Sequence variants of a nanobody against a bacterial HEAT repeat protein

The target is a bacterial HEAT repeat domain-containing protein.

Target sequence: MRRAVTEGLRIWTSRDYFKQHPEIAVQLLSKLNDDESEYVRKSVGNALKDISKKHEKLVINELEQWDLSKKTINQVYKYAMKYIQKKGGHAL

Starting nanobody, numbered sequentially along the chain: ELQLVESGGGLVQAGGSLTVSCAASGDSLSFYATGWSRQAPGKERELVAEIDIAGIISYADTVKGRFTISRDNAKNTLYLQMNSLKPEDTAMYYCAARQGKNPTYSSEHWGQGTQVTVSG

Backbone model:
């Protein structure tokens, strides 16, 4: 019983920590950009997309360091870029 | 794999206008920083215009106000509208697309080029 409460508090603190430190969230998500599970990769990409709505430069700077020649990583990149891509497509 | 094919080059009189196009296949240009470079005989290739992955456009000083880069994502095509052409604009014009800024992992894709010749 005590353990479930402390784990709940830890999860709450971790979420608040990431909202206050989006750079840490981006770095942790990046470590999963080649996860063997397509499900995890899609979740990572969508989370980065959501962060990019407020932190576009932070996300772009990280994505540009990735090995985008690798198909699995490129898949995550394309999910992560979907918000930015729509903005760029209409700027011209 | 992304492939790029330029077209629309030709001979034009000084003061004239010309649009060159770059048709892409194999992937969407919207996932790349895309641009035009040119190379005149005996000179080094120079960047003319670029749209980065955030959609921010930049131009070389020598073409500002005369050239306009644009991209049509539905047609997967990059354009360079060239106005007020001068003989020094004579060059082979290359379309390029790149991903990444890490030298180890970055990639560049280039077309074969299209010749623009400005007489007069």
């Amino acid at each position: 019983m005590r353990r479930a409460v402390t784990e709940g508090l830890r999860i709450w603190t971790s979420r608040d920590y990431f909202k206050q430190h989006p750079e840490i969230a981006v770095q942790l998500l990046s470590k999963l950009n080649d996860d063997e599970s397509e499900y995890v990769r899609k979740s990572v990409g969508n989370a980065l997309k959501d962060i990019s709505k407020k932190h576009e430069k932070l996300v772009i700077n990280e994505l540009e360091q990735w090995d985008l020649s690798k198909k699995t990583i490129n898949q995550v990149y394309k999910y992560a870029m979907k918000y930015i891509q729509k903005k760029g497509g209409h700027a011209l | 794999e992304l492939q790029l094919v330029e077209s629309g080059g030709g001979l034009v009189q000084a003061g004239g206008s010309l649009t060159v196009s770059c048709a892409a296949s194999g992937d969407s240009l919207s996932f790349y920083a895309t641009g035009w470079s040119r190379q005149a005989p005996g000179k080094e290739r120079e960047l003319v215009a670029e749209i980065d992955i955030a959609g921010i456009i930049s131009y070389a000083d020598t073409v500002k106000g005369r050239f306009t880069i644009s991209r049509d994502n539905a047609k997967n095509t990059l354009y360079l509208q060239m106005n007020s052409l001068k003989p020094e604009d004579t060059a082979m014009y290359y379309c390029a697309a790149r991903q990444g800024k890490n030298p180890t992992y970055s990639s560049e894709h280039w077309g074969q080029g299209t010749q623009v010749t400005v007489s007069g």

All structures are computed, and the effects on binding are predictions drawn from them that no experiment has tested.

The first candidate carries I53F in CDR2 and is predicted to be a far worse binder than the starting design. The binder's Ile53 rests against Ile60, Glu64 and Met81 on the target's helices, whereas the phenylalanine variant cannot be placed on the target with confidence. A rigid aromatic ring may be too bulky for this site. The starting design remains the incumbent, the best design so far and the parent of the next candidate.

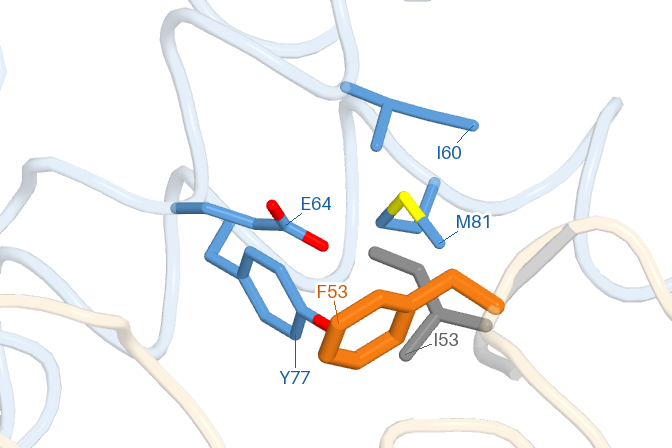
I53F is shown near target Ile60, Glu64 and Met81, with the old side chain in gray, the new one in orange and target residues in blue. Each close-up shows one of several predicted models, with close polar atoms joined by dashes; only those that persist from model to model count as bonds in the text.

The binder bearing G55R, also in CDR2, is predicted to hold the target better than the incumbent. Gly55 makes no consistent contact, while arginine reaches target Lys87, Gly88 and Leu92, where a helix gives way to the terminal loop. The added packing apparently outweighs the cost of bringing a positive charge close to that lysine. This candidate becomes the incumbent.

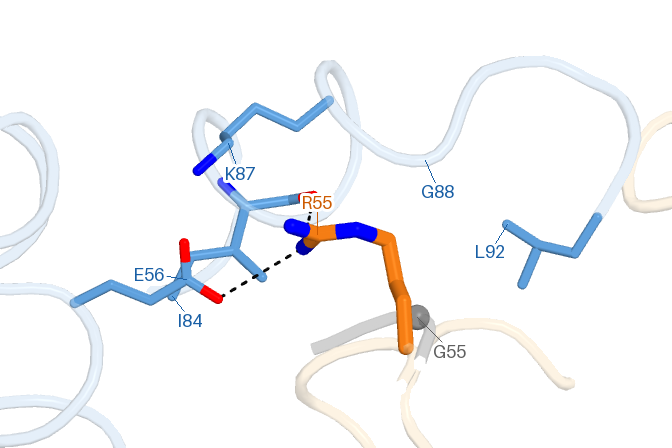
G55R is shown with target Glu56, Lys87, Gly88 and Leu92.

When G100N is introduced into CDR3, predicted affinity holds about steady. Gly100 only grazes target Glu64 and Leu68, whereas asparagine hydrogen bonds to the backbone of target Glu64 and Trp66. The binder's Gln99 and Tyr105 also gain contacts, but its Lys101 loses a backbone hydrogen bond with target Glu64 and its Asn102 lets go of target Gln65. The loop seems to trade one set of contacts for another of similar worth, and the mutation is not kept.

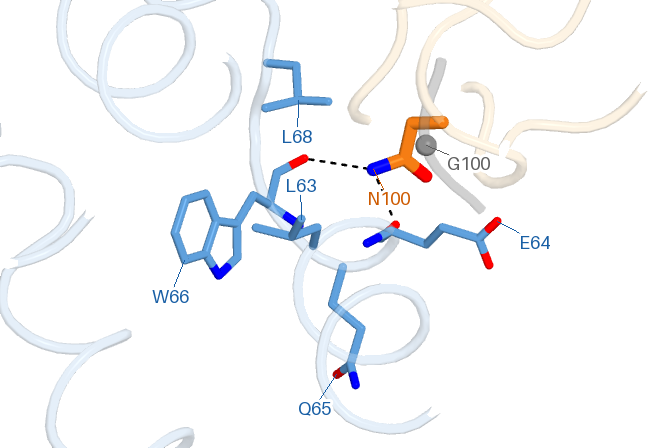
G100N is shown with target Glu64, Gln65, Trp66 and Leu68.

Computed affinity after I51W, I53N and R55F stands far below that of the incumbent. In the incumbent, these CDR2 positions cover target Leu92, the Ile60 and Met81 patch, and the helix end at Lys87. The variant has no reliable bound arrangement. Extra bulk at 51, polarity at 53 and loss of the arginine at 55 could each contribute, and their effects cannot be separated.

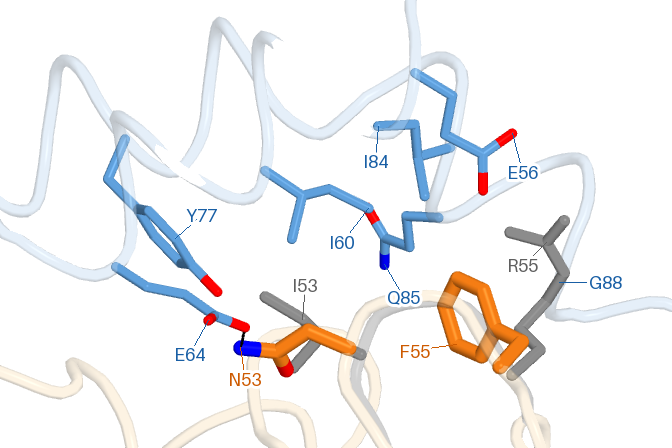
R55F and I53N are shown with target Glu56, Ile60, Glu64 and Gly88.

Between the incumbent and the S107T variant, neither is clearly the better predicted binder. Ser107 in CDR3 has no lasting contact with the target, and threonine, larger by a methyl group, touches target Ser69. Elsewhere, the binder's Ala74 gains a backbone hydrogen bond with target His90, while its Arg55 loses contact with target Gly88. These shifts appear to be minor or to cancel, and the binder keeps Ser107.

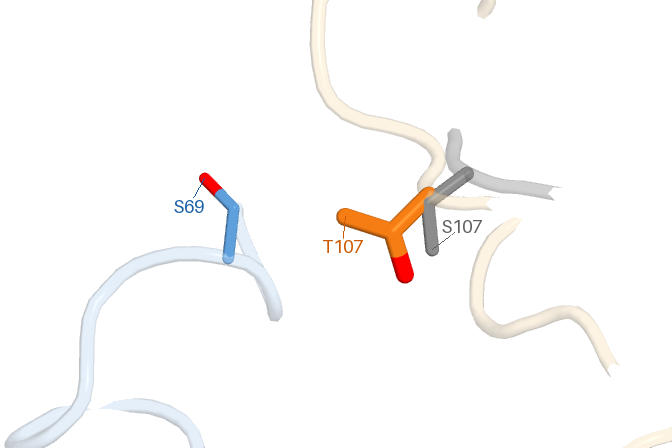
S107T is shown beside target Ser69.

The candidate combining S30D, A54P and N102T, one mutation in each CDR, is modeled as a far worse binder than the incumbent. Beforehand, Ser30 hydrogen bonds to target Gln85, Ala54 lies at the fringe of target Glu56 and Ile60, and Asn102 bonds to the backbone of target Glu64 and Gln65. Afterward, no dependable complex emerges. Proline might distort CDR2, or the other mutations might break hydrogen bonds, but no single cause can be assigned.

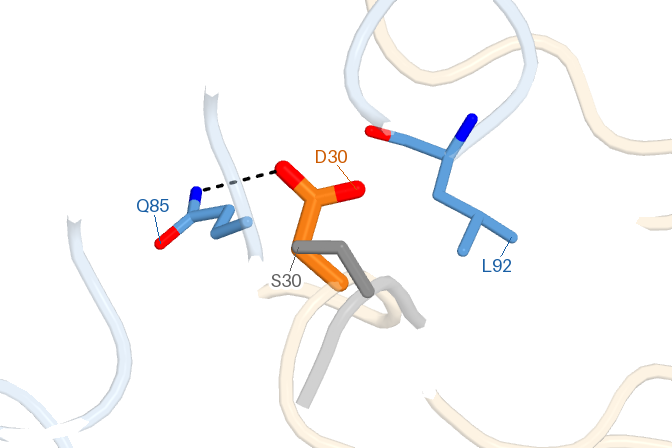
S30D is shown with target Gln85 and Leu92.

With K101P in CDR3, the binder is expected to stick less well than the incumbent. Lys101 engages target Glu64 through a salt bridge, a hydrogen bond between backbones and packing. Proline, which has neither a charge nor a backbone NH, retains only the packing. The binder's Asn102 and Tyr105 also lose contact with target Gln65 and Trp66, respectively, so the cost may reflect both the missing charge and a disturbed loop.

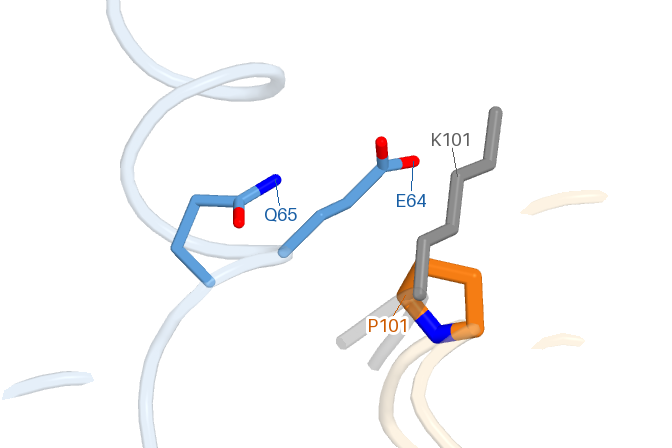
K101P is shown with target Glu64 and Gln65.

Putting K101H into the binder lowers predicted affinity relative to the incumbent. Histidine preserves the backbone hydrogen bond and the packing with target Glu64, but an ordinary hydrogen bond replaces the salt bridge. Histidine is mostly uncharged at neutral pH, so this result and that for proline both suggest that the position benefits from a positive charge. The binder retains Lys101.

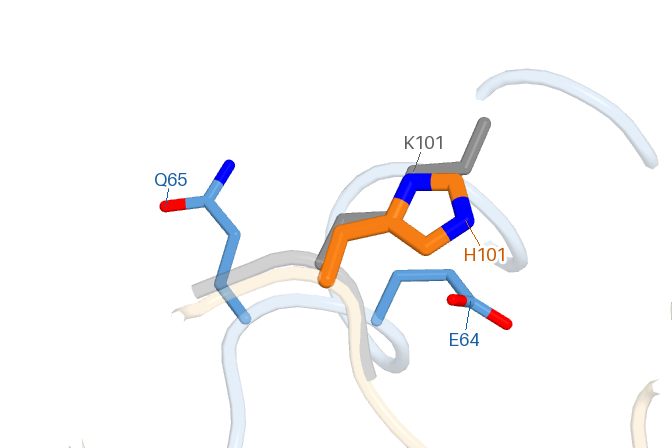
K101H is shown beside target Glu64 and Gln65.

Modeled affinity after R55E lies far below that of the incumbent. Glutamate still touches target Gly88 but gives up the arginine's packing against target Lys87 and Leu92. An acid might seem a natural partner for that lysine, yet no salt bridge forms. The lost packing is a plausible cause, perhaps compounded by repulsion from the nearby target Glu56.

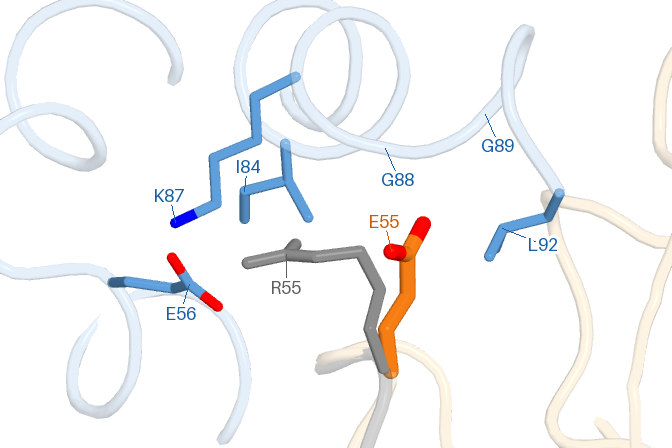
R55E is shown with target Glu56, Lys87, Gly88 and Leu92.

Of the incumbent and the D27S variant, the better predicted binder is the incumbent. Asp27 in CDR1 forms a salt bridge with target Lys78, which the shorter, neutral serine scarcely reaches. With no new contact to compensate, loss of this charge pair is the likely explanation.

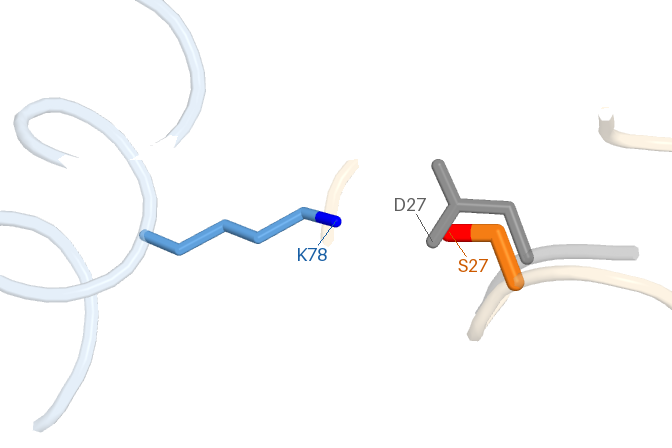
D27S is shown beside target Lys78.

The candidate with D27N, N102L and Y105R is computed to be a much poorer binder than the incumbent. The original residues supply the salt bridge to target Lys78, hydrogen bonds to the backbone of target Glu64 and Gln65, and aromatic packing against target Trp66 and Asp67. The variant's position on the target is uncertain. Each mutation changes the chemistry of a contacting side chain, so none can be singled out, and the incumbent stands.

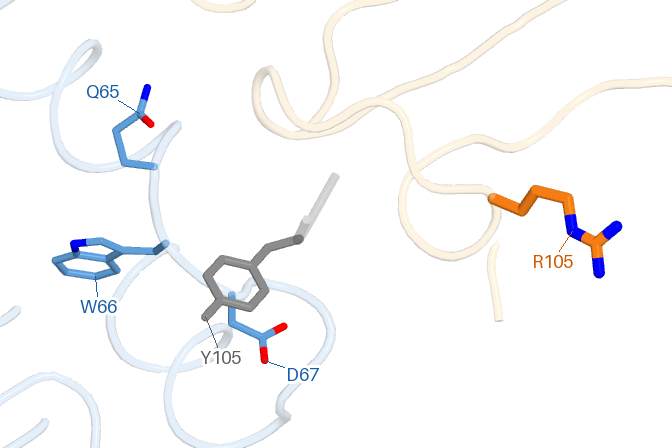
Y105R is shown with target Gln65, Trp66 and Asp67, with the variant laid onto the earlier design's pose.

The binder bearing I53L is predicted to grip the target better than the incumbent. Leucine keeps the isoleucine's contacts with target Ile60 and Glu64 but not Met81. The binder's Arg55 also loses contact with target Gly88, and its Gln99 loses a hydrogen bond to target Asn74. The contacts therefore do not explain the gain, although leucine's different branching may allow a more relaxed fit. This candidate is the new incumbent.

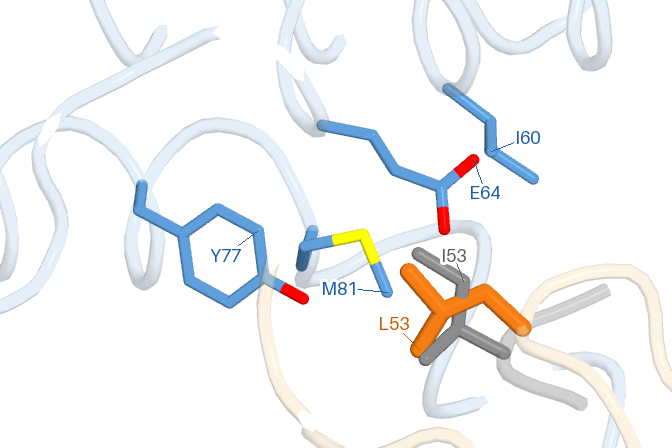
I53L is shown with target Ile60, Glu64, Tyr77 and Met81.

When S28E, Q99M and T104K enter the binder together, predicted affinity rises. In CDR1, Ser28 only brushes target Gln85, and the longer glutamate hydrogen bonds to it. In CDR3, Met99 keeps the glutamine's contact with target Leu68 and adds target Tyr77, while position 104 has no stable contact before or after. The binder's Arg98 also gains a salt bridge with target Glu64. This comparison alone cannot apportion the benefit, and all three mutations pass into the incumbent.

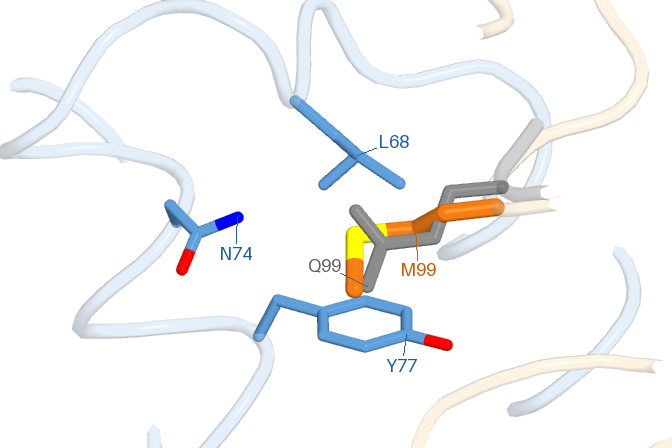
Q99M is shown with target Leu68, Asn74 and Tyr77.

Expected affinity after F31E falls far below that of the incumbent. Phe31 in CDR1 lies against target Tyr77, Lys78, Met81 and Gln85 along one helix face, and its backbone hydrogen bonds to that tyrosine. With glutamate, no convincing binding mode remains. The site probably needs a broad nonpolar side chain, which a carboxylate cannot replace even with a target lysine close by.

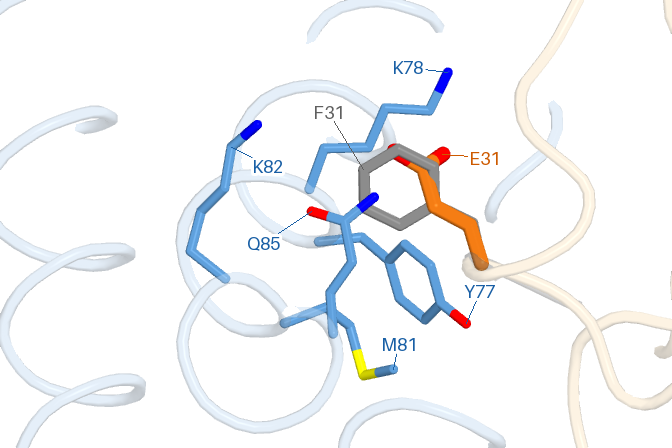
F31E is shown with target Tyr77, Lys78, Met81 and Gln85, with the variant superimposed on the earlier design's pose.

Between the incumbent and the M99Q variant, the predictions favor neither as a binder. Restoring glutamine keeps the contact with target Leu68 but loses that with target Tyr77, along with the salt bridge from the binder's Arg98 to target Glu64. These contacts thus seem to add little, and the earlier gain more likely comes from S28E, T104K or both. Met99 stays in the incumbent.

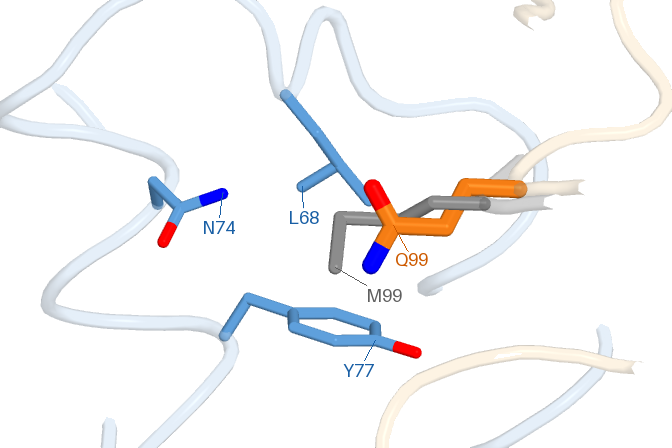
M99Q is shown beside target Leu68, Asn74 and Tyr77.

The candidate carrying L53N, A54N and R55Q is predicted to be a far weaker binder than the incumbent. In the incumbent, Leu53 sits against target Ile60 and Glu64, Ala54 makes only marginal contact, and Arg55 now forms a salt bridge with target Glu56 in addition to its packing. A run of neutral amides yields no trustworthy complex. Removing both nonpolar surface and positive charge from CDR2 may be responsible, though the individual effects are unresolved.

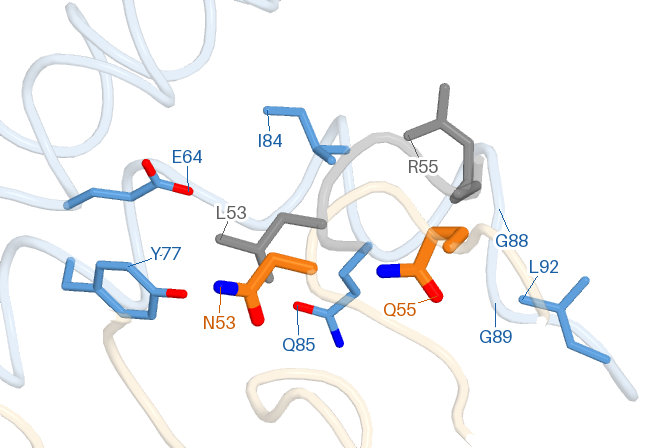
R55Q and L53N are shown with target Glu64, Tyr77, Gly88 and Leu92.

A binder with F31Y, L53F and R55H is expected to stick far less well than the incumbent. These mutations add a hydroxyl to the ring facing target Tyr77 and Met81, enlarge the side chain against target Ile60, and remove the arginine paired with target Glu56. The model does not settle on a bound orientation. The result agrees with the earlier phenylalanine at binder position 53, but it does not show whether Tyr31 or His55 alone would be tolerated in the binder.

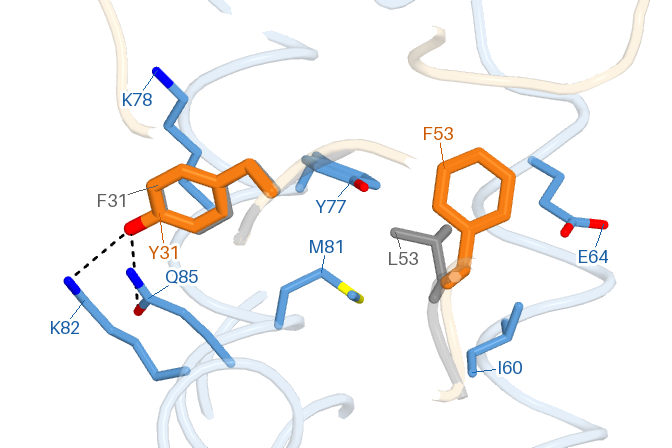
F31Y and L53F are shown with target Ile60, Glu64, Tyr77 and Met81.

When D27N is introduced alone, computed affinity drops below that of the incumbent. Asparagine is close to aspartate in size and shape but has no charge, and the salt bridge with target Lys78 dwindles to a glancing contact. Together with D27S, this points to negative charge as the useful property at this position.

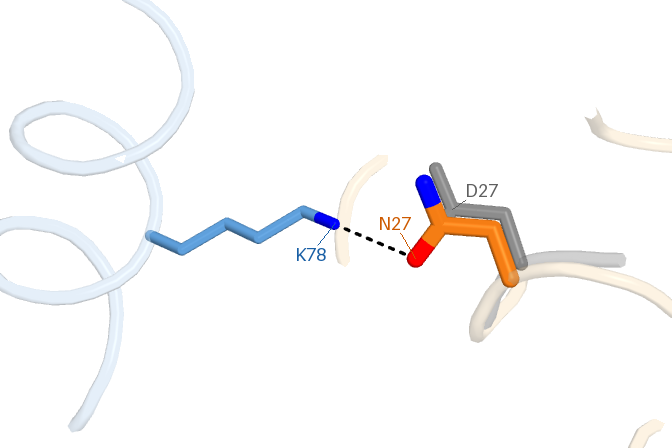
D27N is shown beside target Lys78.

Predicted affinity after E28I stands far below that of the incumbent. Glu28 hydrogen bonds to target Gln85, which an isoleucine side chain cannot do, and the variant cannot be positioned reliably. That bond alone hardly explains so large a drop, since earlier designs with Ser28 form a modeled complex without it. A hydrophobic, beta-branched residue may also suit this part of CDR1 poorly. The incumbent is unchanged.

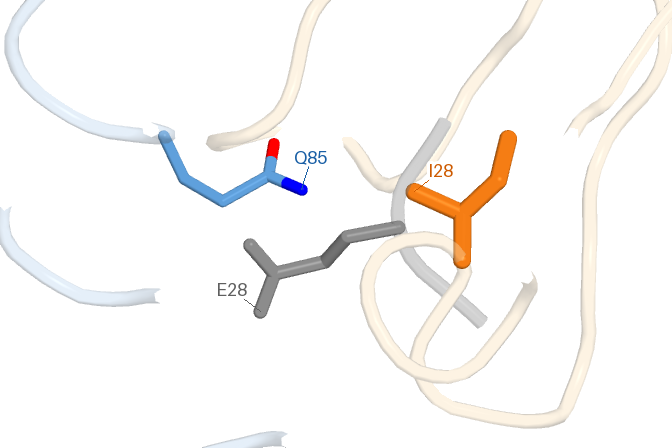
E28I is shown beside target Gln85.

The best design overall carries S28E, I53L, G55R, Q99M and T104K. It is predicted to bind far better than the starting design, and its interface is modeled with confidence.

Final sequence: ELQLVESGGGLVQAGGSLTVSCAASGDELSFYATGWSRQAPGKERELVAEIDLARIISYADTVKGRFTISRDNAKNTLYLQMNSLKPEDTAMYYCAARMGKNPKYSSEHWGQGTQVTVSG

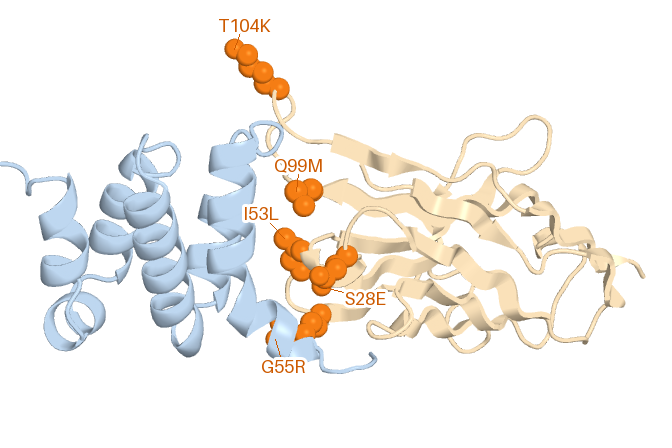
The whole final complex is shown with the target in pale blue, the binder in pale orange and the side chains that differ from the start as orange spheres.

Against this target, the predictions favor nonpolar contacts flanked by well-placed charges. In CDR1, they favor phenylalanine at 31 against the target helix bearing Tyr77 and Met81, and aspartate at 27 opposite target Lys78. The binder's Glu28 and Ser30 supply hydrogen bonds to target Gln85, though the worth of those bonds is not isolated. In CDR2, position 53 does best with a medium aliphatic side chain against target Ile60, leucine ahead of isoleucine. Position 55 does best with arginine, which lies along target Lys87, Gly88 and Leu92 and can pair with target Glu56.

In CDR3, the predictions favor lysine at 101 opposite target Glu64. The binder's Asn102 and Tyr105 contact the adjoining stretch of target, and its framework residues Arg71, Asn73 and Ala74 bond to the backbone of the target's terminal loop, but none of these is varied alone. Exchanging methionine and glutamine at 99, or adding contacts through G100N or S107T, makes little predicted difference. The changes to avoid are neutralizing binder positions 27 or 101, placing glutamate at 31 or 55, putting isoleucine at 28 or phenylalanine at 53, and replacing positions 53 to 55 together with polar amides.